# Antibody substitutions against a TusA family sulfurtransferase

The target is a sulfurtransferase TusA family protein from Thiomicrorhabdus: MKSFDAFVSYVKSVIMLIKLDTKRLACPMPIIKLKKCLAQNSKQEVQILMELTDAGGLKDIPAFCQQQGLLYELVQQSPIIEFKIWRQALPKS

The starting antibody Fv, with each chain numbered sequentially: VH: EVKLLESGGGLVQPGGSQKLSCAASGFNFKNYYMSWVRQAPGKGLEWIGEINNDGKYINYTPSLKDKFIISRDNAKNTLYLQMSKVRSEDTALYYCAREPNSSFNYWGQGTTLTVSS VL: DIVMTQAAFSNPVTLGTSASISCRSSKSKSDIIVIPNNYWYLQKPGQSPQLLIYQDDERASGVPDRFSSSGSGTDFTLRISRVEAEDVGVYYCAQIYDDVITFGGGTKLEIK

A model of the two together, with the target as the first chain:
Amino acid sequence: MKSFDAFVSYVKSVIMLIKLDTKRLACPMPIIKLKKCLAQNSKQEVQILMELTDAGGLKDIPAFCQQQGLLYELVQQSPIIEFKIWRQALPKS
Amino acid sequence: EVKLLESGGGLVQPGGSQKLSCAASGFNFKNYYMSWVRQAPGKGLEWIGEINNDGKYINYTPSLKDKFIISRDNAKNTLYLQMSKVRSEDTALYYCAREPNSSFNYWGQGTTLTVSS
Amino acid sequence: DIVMTQAAFSNPVTLGTSASISCRSSKSKSDIIVIPNNYWYLQKPGQSPQLLIYQDDERASGVPDRFSSSGSGTDFTLRISRVEAEDVGVYYCAQIYDDVITFGGGTKLEIK
């Protein structure tokens, strides 16, 4: 698994990087933790590497991101589900 | 109804090897992360490591990585802990635990490993 | 590795009053913000540990609402209101950080 280290090398100087571990958690906890993380960092440019094991997250995370206008990328599904999540360039007031 | 039963403890000579087992029942074993935790006499809890549902993702306490091998057999509903080159500091009560999938966490009663001199 | 620090003993408490147990984790030296997950366990005399609090402030199933946790990151506290005789035991904090679970040394709760 090399996605996290490569991601770090690219962005550490300009964007706040957050590793959000929601492995072992069932619905709805991964979404709750993501919401909390975003709210706590609402005024900062962030990129979130989110880890999950609940298979429902494969649908729930994209749906949440689409609803909220967030960008996302499914990095991998196995052995651990990983998403990269960030905000669009336009700031929210 | 959820039961975890550790076995395979007992007296082992220094430098020896041992394999502990944890028999699981009362839940769909293959759907859960499992972990091993030990507790030396009169001491606190020490996490050894964990293994995911299908056994492809295994994490250890870094200082213990070369001593222990965690595995599972989902067809037998059994978790394993293989240890090598045991020393007196490995004398402990060894627990298996089903990791929380939400608000639930279950532990076995433990099996005692005693490393003789 | 991170280190989790707890006092070995709480001040003895009178039944029906409140107790607090504190835990502190060592700081990460990484440029990446890793959000830790904090847990509390109780080990009653002669028993296996049982989960009280997971994910910082969520009570495990069957745990009464007189147990709560506050704080986050490196400092967090378990609060027990209306302490009962059954609450006697050793309380362990734990933190999941970077796929490693670390327990504190345990705090023994005593009743006056």
């Amino acid at each position: 698994m090399k996605s996290f280290d490569a991601f770090v090398s690219y962005v550490k100087s300009v964007i706040m990087l957050i590793k959000l571990d929601t492995k072992r958690l069932a619905c709805p906890m991964p979404i709750i933790k993501l919401k909390k993380c975003l709210a706590q960092n609402s005024k900062q440019e962030v990129q979130i590497l989110m880890e999950l094991t609940d298979a429902g997250g494969l649908k729930d995370i994209p749906a949440f991101c689409q609803q909220q206008g967030l960008l996302y990328e499914l990095v991998q599904q196995s052995p651990i589900i990983e998403f990269k999540i960030w905000r669009q360039a336009l700031p929210k007031s | 109804e959820v039961k975890l039963l550790e076995s395979g403890g007992g007296l082992v000579q220094p430098g020896g090897s041992q394999k502990l087992s944890c028999a699981a029942s009362g839940f769909n074993f293959k759907n859960y992360y499992m972990s091993w935790v030990r507790q030396a006499p009169g001491k606190g809890l020490e996490w050894i490591g964990e293994i995911n549902n299908d056994g492809k993702y295994i994490n250890y306490t870094p200082s213990l990585k070369d001593k222990f091998i965690i595995s599972r057999d989902n067809a037998k509903n059994t978790l394993y802990l293989q240890m090598s080159k045991v020393r007196s500091e490995d004398t402990a009560l060894y627990y298996c635990a089903r990791e929380p999938n939400s608000s639930f966490n279950y532990w076995g009663q433990g099996t005692t490993l005693t490393v003789s001199s | 590795d991170i280190v989790m620090t707890q006092a070995a003993f709480s001040n003895p408490v009178t039944l029906g009053t409140s107790a607090s147990i504190s835990c502190r984790s060592s700081k990460s030296k990484s440029d990446i913000i890793v959000i830790p997950n904090n847990y509390w366990y109780l080990q009653k005399p002669g028993q296996s540990p049982q989960l009280l609090i997971y994910q910082d402030d969520e009570r495990a199933s069957g745990v009464p609402d007189r147990f709560s946790s506050s704080g986050s990151g490196t400092d967090f506290t378990l609060r027990i209101s209306r302490v009962e005789a059954e609450d006697v035991g050793v309380y362990y904090c734990a933190q999941i950080y970077d796929d490693v679970i670390t327990f504190g040394g345990g705090t023994k709760l005593e009743i006056k």

Every structure here, and every gain, loss or neutral effect, is a computational estimate rather than a measurement.

## Light V34→S

What happens when light V34 becomes serine? Predicted binding is reduced. This CDR-L1 valine rests against target K19, and the variant cannot be placed reliably on the target. A small polar side chain may be a poor partner for lysine's hydrocarbon stem. The starting sequence remains the working design.

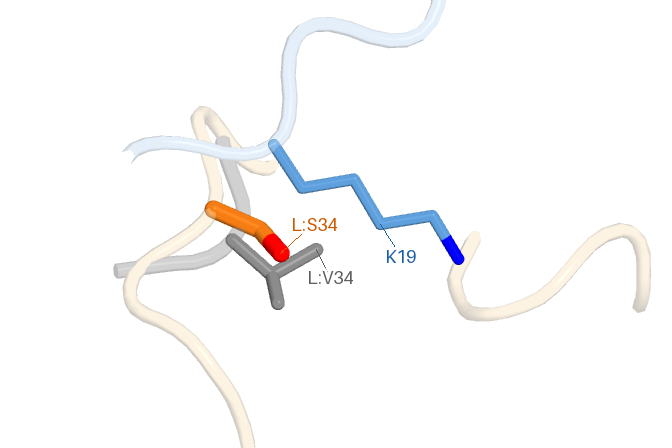
Light V34→S beside target K19, with the old side chain gray, the new one orange and target residues blue. In every panel, a dashed line is a polar contact in that particular model; some don't hold up in repeat predictions, and the text doesn't count them.

## Light E58→D

Does shortening light E58 to aspartate matter? The substitution is predicted to be damaging and is dropped. The CDR-L2 glutamate only grazes target M29, yet the variant has no dependable binding arrangement. So faint a contact does not explain the loss.

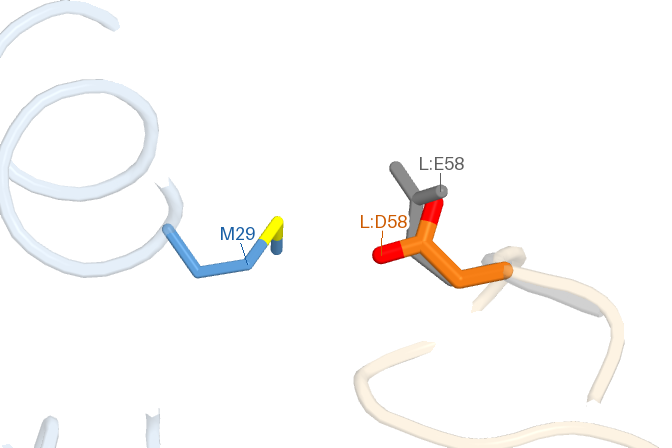
Light E58→D near target M29, overlaid on the earlier design's pose.

## Heavy N101→G + light D98→N

How do glycine in CDR-H3 and asparagine in CDR-L3 fare together? They reduce predicted binding, so neither stays. Heavy N101 brushes target R24, L25 and A26, while light D98 forms a salt bridge with target K19. The variant's placement is uncertain. Losing the charge or loosening the loop with glycine could each be responsible.

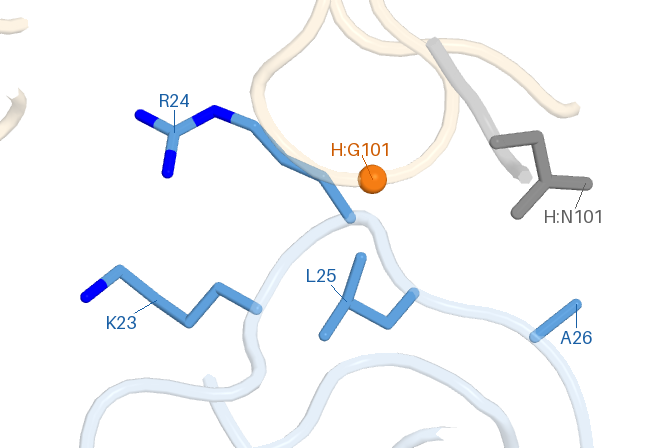
Heavy N101→G near target K23, R24, L25 and A26, overlaid on the earlier pose.

## Heavy Y57→K

What does lysine do in place of heavy Y57? Predicted binding is essentially unchanged. The CDR-H2 tyrosine lies against target K23 and I80, whereas lysine finds no lasting partner. Shifts elsewhere may compensate: light Y54 meets target M29, light D57 forms a salt bridge with target K36, and light D99 no longer sits near the like charge of target E51. The working design keeps tyrosine.

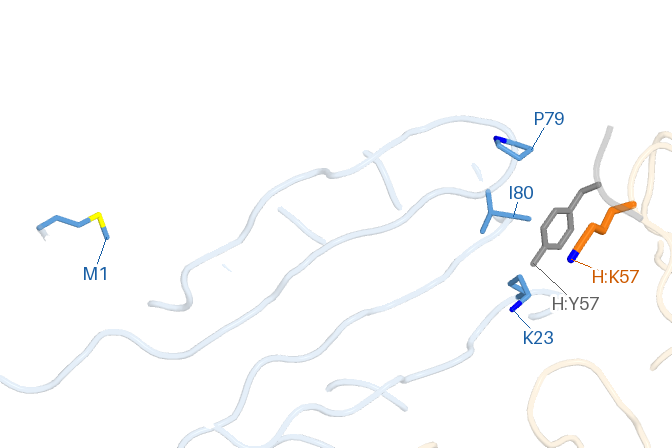
Heavy Y57→K with target K23, P79 and I80.

## Light D56→R

What follows from reversing the charge at light D56? Predicted binding is reduced, and aspartate stays. This CDR-L2 residue forms a salt bridge with target K33. Arginine would plausibly repel that lysine, though the modelled complex is too uncertain to show it.

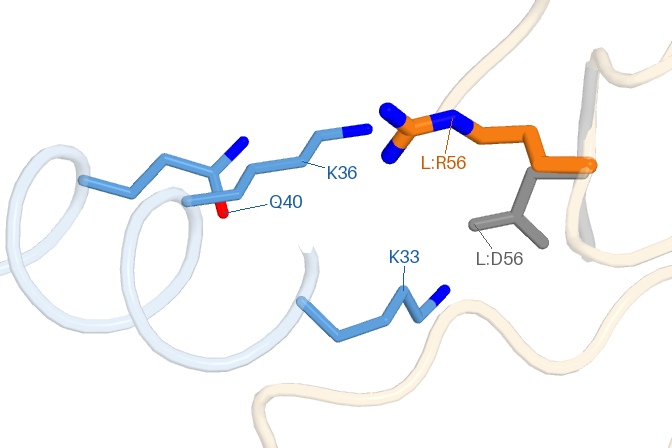
Light D56→R near target K33, K36 and Q40, overlaid on the earlier pose.

## Light I35→V + light I96→L

How does the design respond when two isoleucines become valine and leucine? Predicted binding is improved, and this becomes the working design. In CDR-L1, V35 keeps the backbone hydrogen bond to target K19 and the contact with L20, but loses I18. Nearby, light I32 gains contact with target K19. In CDR-L3, L96 only skims target D21 and R24, as isoleucine did. CDR-L1 may settle more comfortably, but neither substitution can be credited alone.

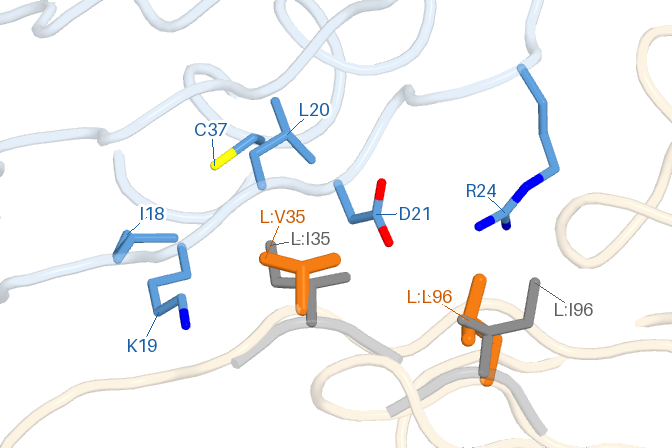
Light I35→V + light I96→L with target I18, K19, L20, D21 and R24.

## Heavy P100→K + light V34→M

What about lysine at heavy P100 with methionine at light V34? The pair is predicted to be damaging and is set aside. The proline makes glancing contact with target R24, the valine leans on target K19, and no trustworthy complex emerges once they change. Proline may brace CDR-H3, or methionine may fit poorly where compact valine sat.

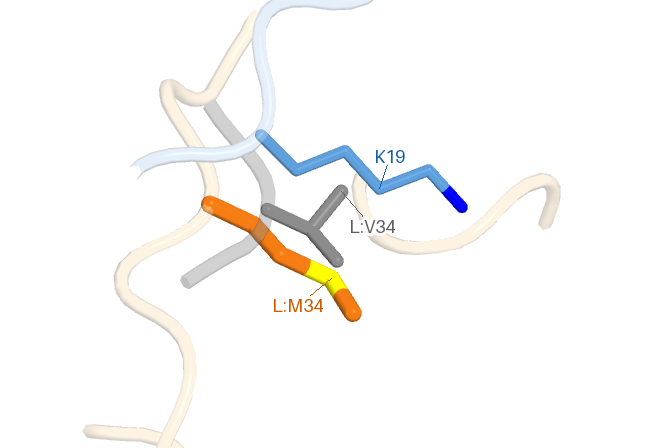
Light V34→M beside target K19.

## Heavy Y33→F

What is the effect of removing the hydroxyl from heavy Y33? It is predicted to be advantageous, and phenylalanine joins the working design. Both rings sit in CDR-H1 against target R24 and T53. That suggests the ring supplies what matters, although the unchanged contacts do not explain the gain.

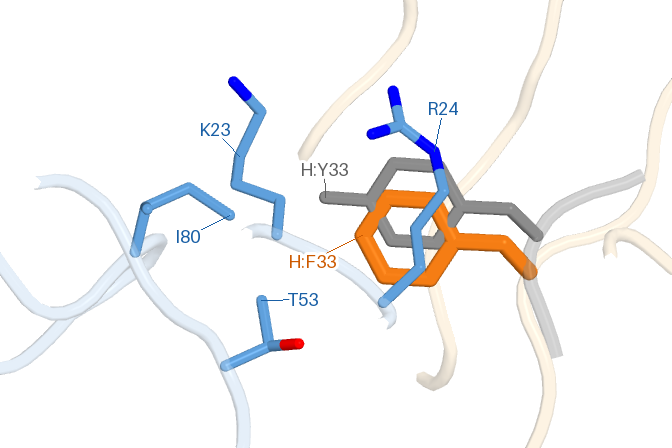
Heavy Y33→F among target K23, R24, T53 and I80.

## Light D99→R

How does arginine compare with aspartate at light 99? It is predicted to be tolerated, without being carried forward. The CDR-L3 aspartate forms a salt bridge with target K23 but lies close to the acidic D21 and E51. Arginine pairs with target E51 and E82 but approaches the positive K23, apparently trading one repulsion for another. A backbone hydrogen bond between heavy N101 and target A26 also disappears.

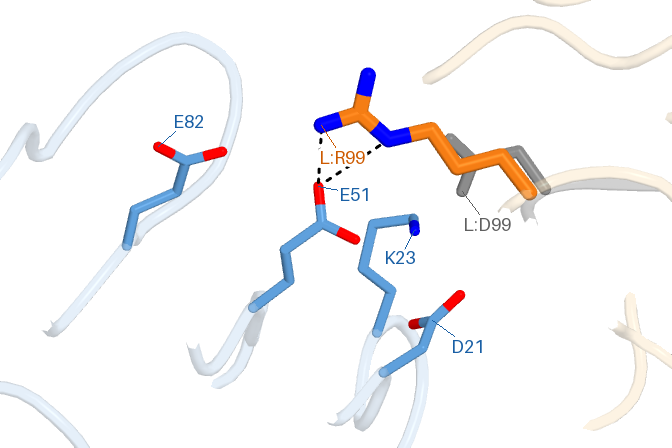
Light D99→R with target D21, K23, E51 and E82.

## Light D99→S

And serine at the same position? Predicted binding is improved, so the working design takes it. Serine hydrogen-bonds to target K23 without bringing a negative charge near D21 and E51. A neutral polar group seems to suit this mixed patch better than either charge, even though heavy N101 again loses its backbone bond to target A26.

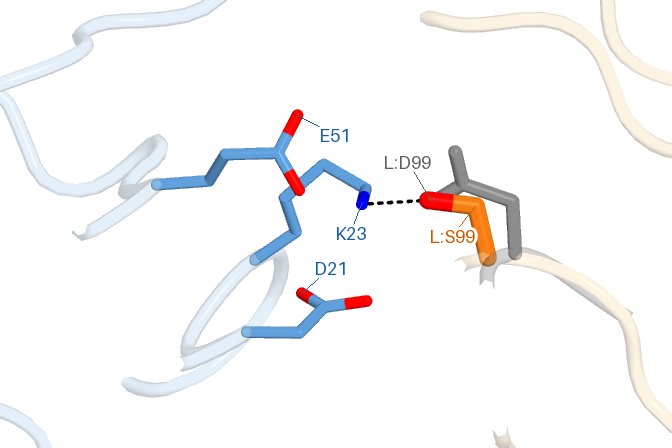
Light D99→S with target D21, K23 and E51.

## Light I32→V

Does trimming light I32 to valine make a difference? Predicted binding is about unchanged, and isoleucine stays. Both side chains nestle against target L17 and K19, so the extra carbon appears to add little.

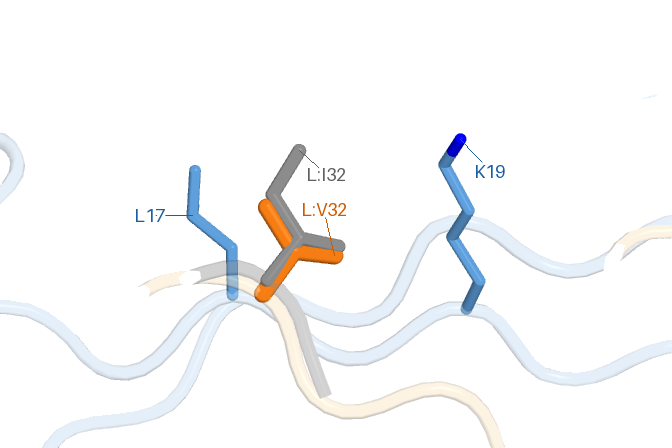
Light I32→V beside target L17 and K19.

## Light I32→D + light D56→V

What if light I32 becomes aspartate while light D56 becomes valine? Predicted binding is sharply reduced, and both are discarded. In the working design, I32 lies against target L17 and K19, while D56 now only brushes target K33 and K36. The variant has no reliable docked position. Putting charge into a hydrophobic contact is a plausible cause, but the two effects cannot be separated.

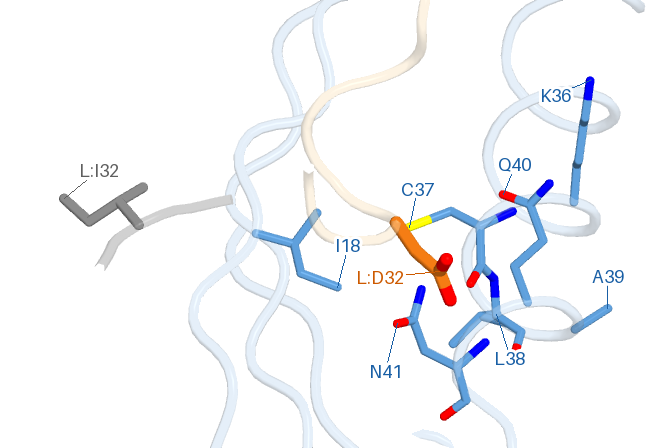
Light I32→D overlaid on the earlier pose, with target residues including I18, K36 and C37.

## Heavy E99→I + light I101→Y

What comes of isoleucine at heavy 99 with tyrosine at light 101? The combination is predicted to be advantageous and enters the working design. In CDR-H3, isoleucine gives up glutamate's salt bridge to target R24 but still presses against that residue. In CDR-L3, tyrosine hydrogen-bonds to R24, where light I101 had no consistent contact. The pair may share the job of holding arginine's stem and polar tip, though neither is tested alone.

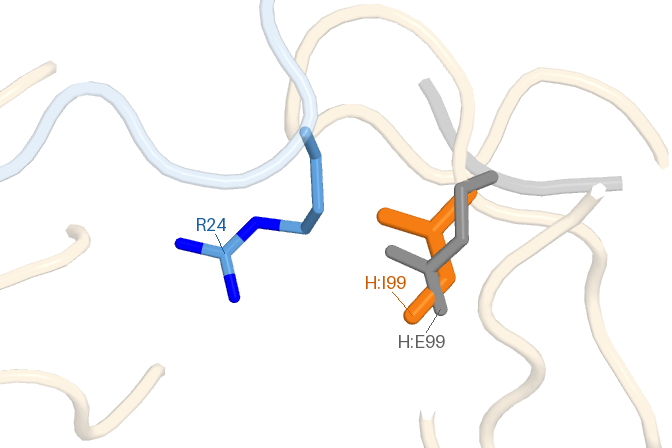
Heavy E99→I beside target R24.

## Heavy F104→M

How does methionine fare in place of heavy F104? It reduces predicted binding, so phenylalanine remains. Neither residue keeps hold of the target, leaving the result unexplained by contacts. The ring may support CDR-H3 from within the antibody.

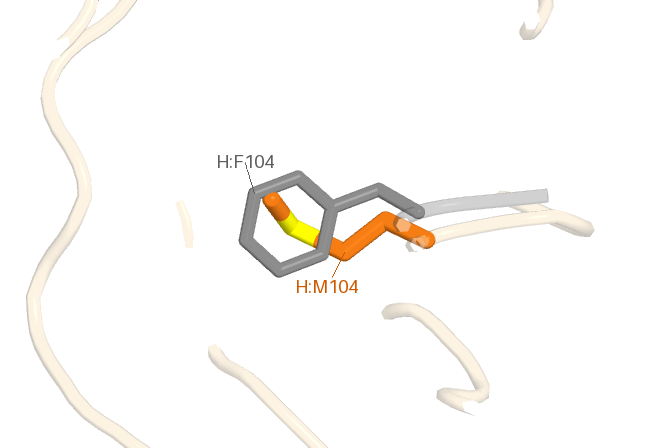
Heavy F104→M, with no target residue close enough to draw.

## Light I33→V

What does valine do at light I33? It is predicted to be tolerated, and the working design keeps isoleucine. Both residues touch target M16 and I18 and form backbone hydrogen bonds with L17 and K19. Those bonds do not use the side chain, which may be why trimming it matters little.

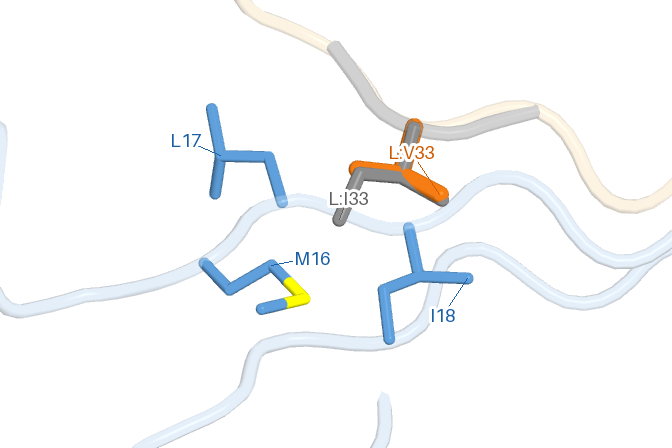
Light I33→V with target M16, L17 and I18.

## The resulting design

The best design carries heavy Y33→F + heavy E99→I + light I35→V + light I96→L + light D99→S + light I101→Y. Its predicted binding is greatly improved over the start, and its interface is modelled with confidence.

Its sequence: VH: EVKLLESGGGLVQPGGSQKLSCAASGFNFKNYFMSWVRQAPGKGLEWIGEINNDGKYINYTPSLKDKFIISRDNAKNTLYLQMSKVRSEDTALYYCARIPNSSFNYWGQGTTLTVSS VL: DIVMTQAAFSNPVTLGTSASISCRSSKSKSDIIVVPNNYWYLQKPGQSPQLLIYQDDERASGVPDRFSSSGSGTDFTLRISRVEAEDVGVYYCAQLYDSVYTFGGGTKLEIK

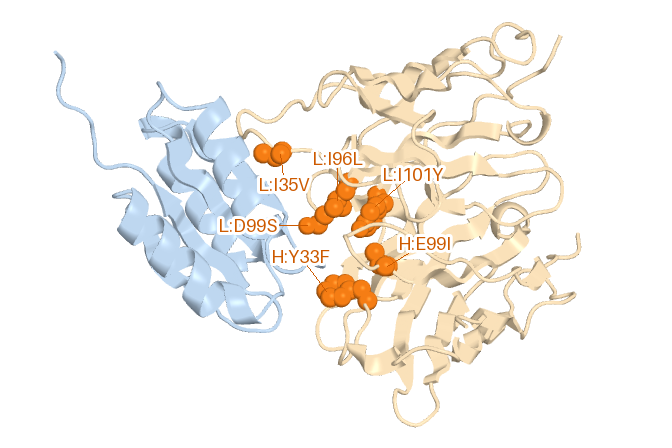
The whole final complex, with the target pale blue, the binder pale orange and side chains that differ from the start as orange spheres.

## What this target wants from a binder

The predictions favor a hydrophobic stretch at light 32 to 35 along the target strand from M16 to L20, secured by backbone hydrogen bonds from light 33 and 35. Isoleucine and valine, both natural strand formers, serve about equally at light 32 and 33, and the best design has valine at 34 and 35.

Around target R24, they favor phenylalanine at heavy 33 and the pairing of hydrophobic heavy I99 with hydrogen-bonding light Y101. Heavy E50 supplies a salt bridge, while heavy N101 and S102 add hydrogen bonds.

Near the target's lysines, the preferred chemistry depends on the neighbors. Light D98 pairs with K19 and light Q55 hydrogen-bonds to K33, but beside K23, with acidic target residues close by, neutral serine at light 99 does best.

The predictions argue against serine at light 34, arginine at light 56, aspartate at light 58 and methionine at heavy 104. Three pairs are also disfavored: heavy N101→G + light D98→N, heavy P100→K + light V34→M and, most strongly, light I32→D + light D56→V.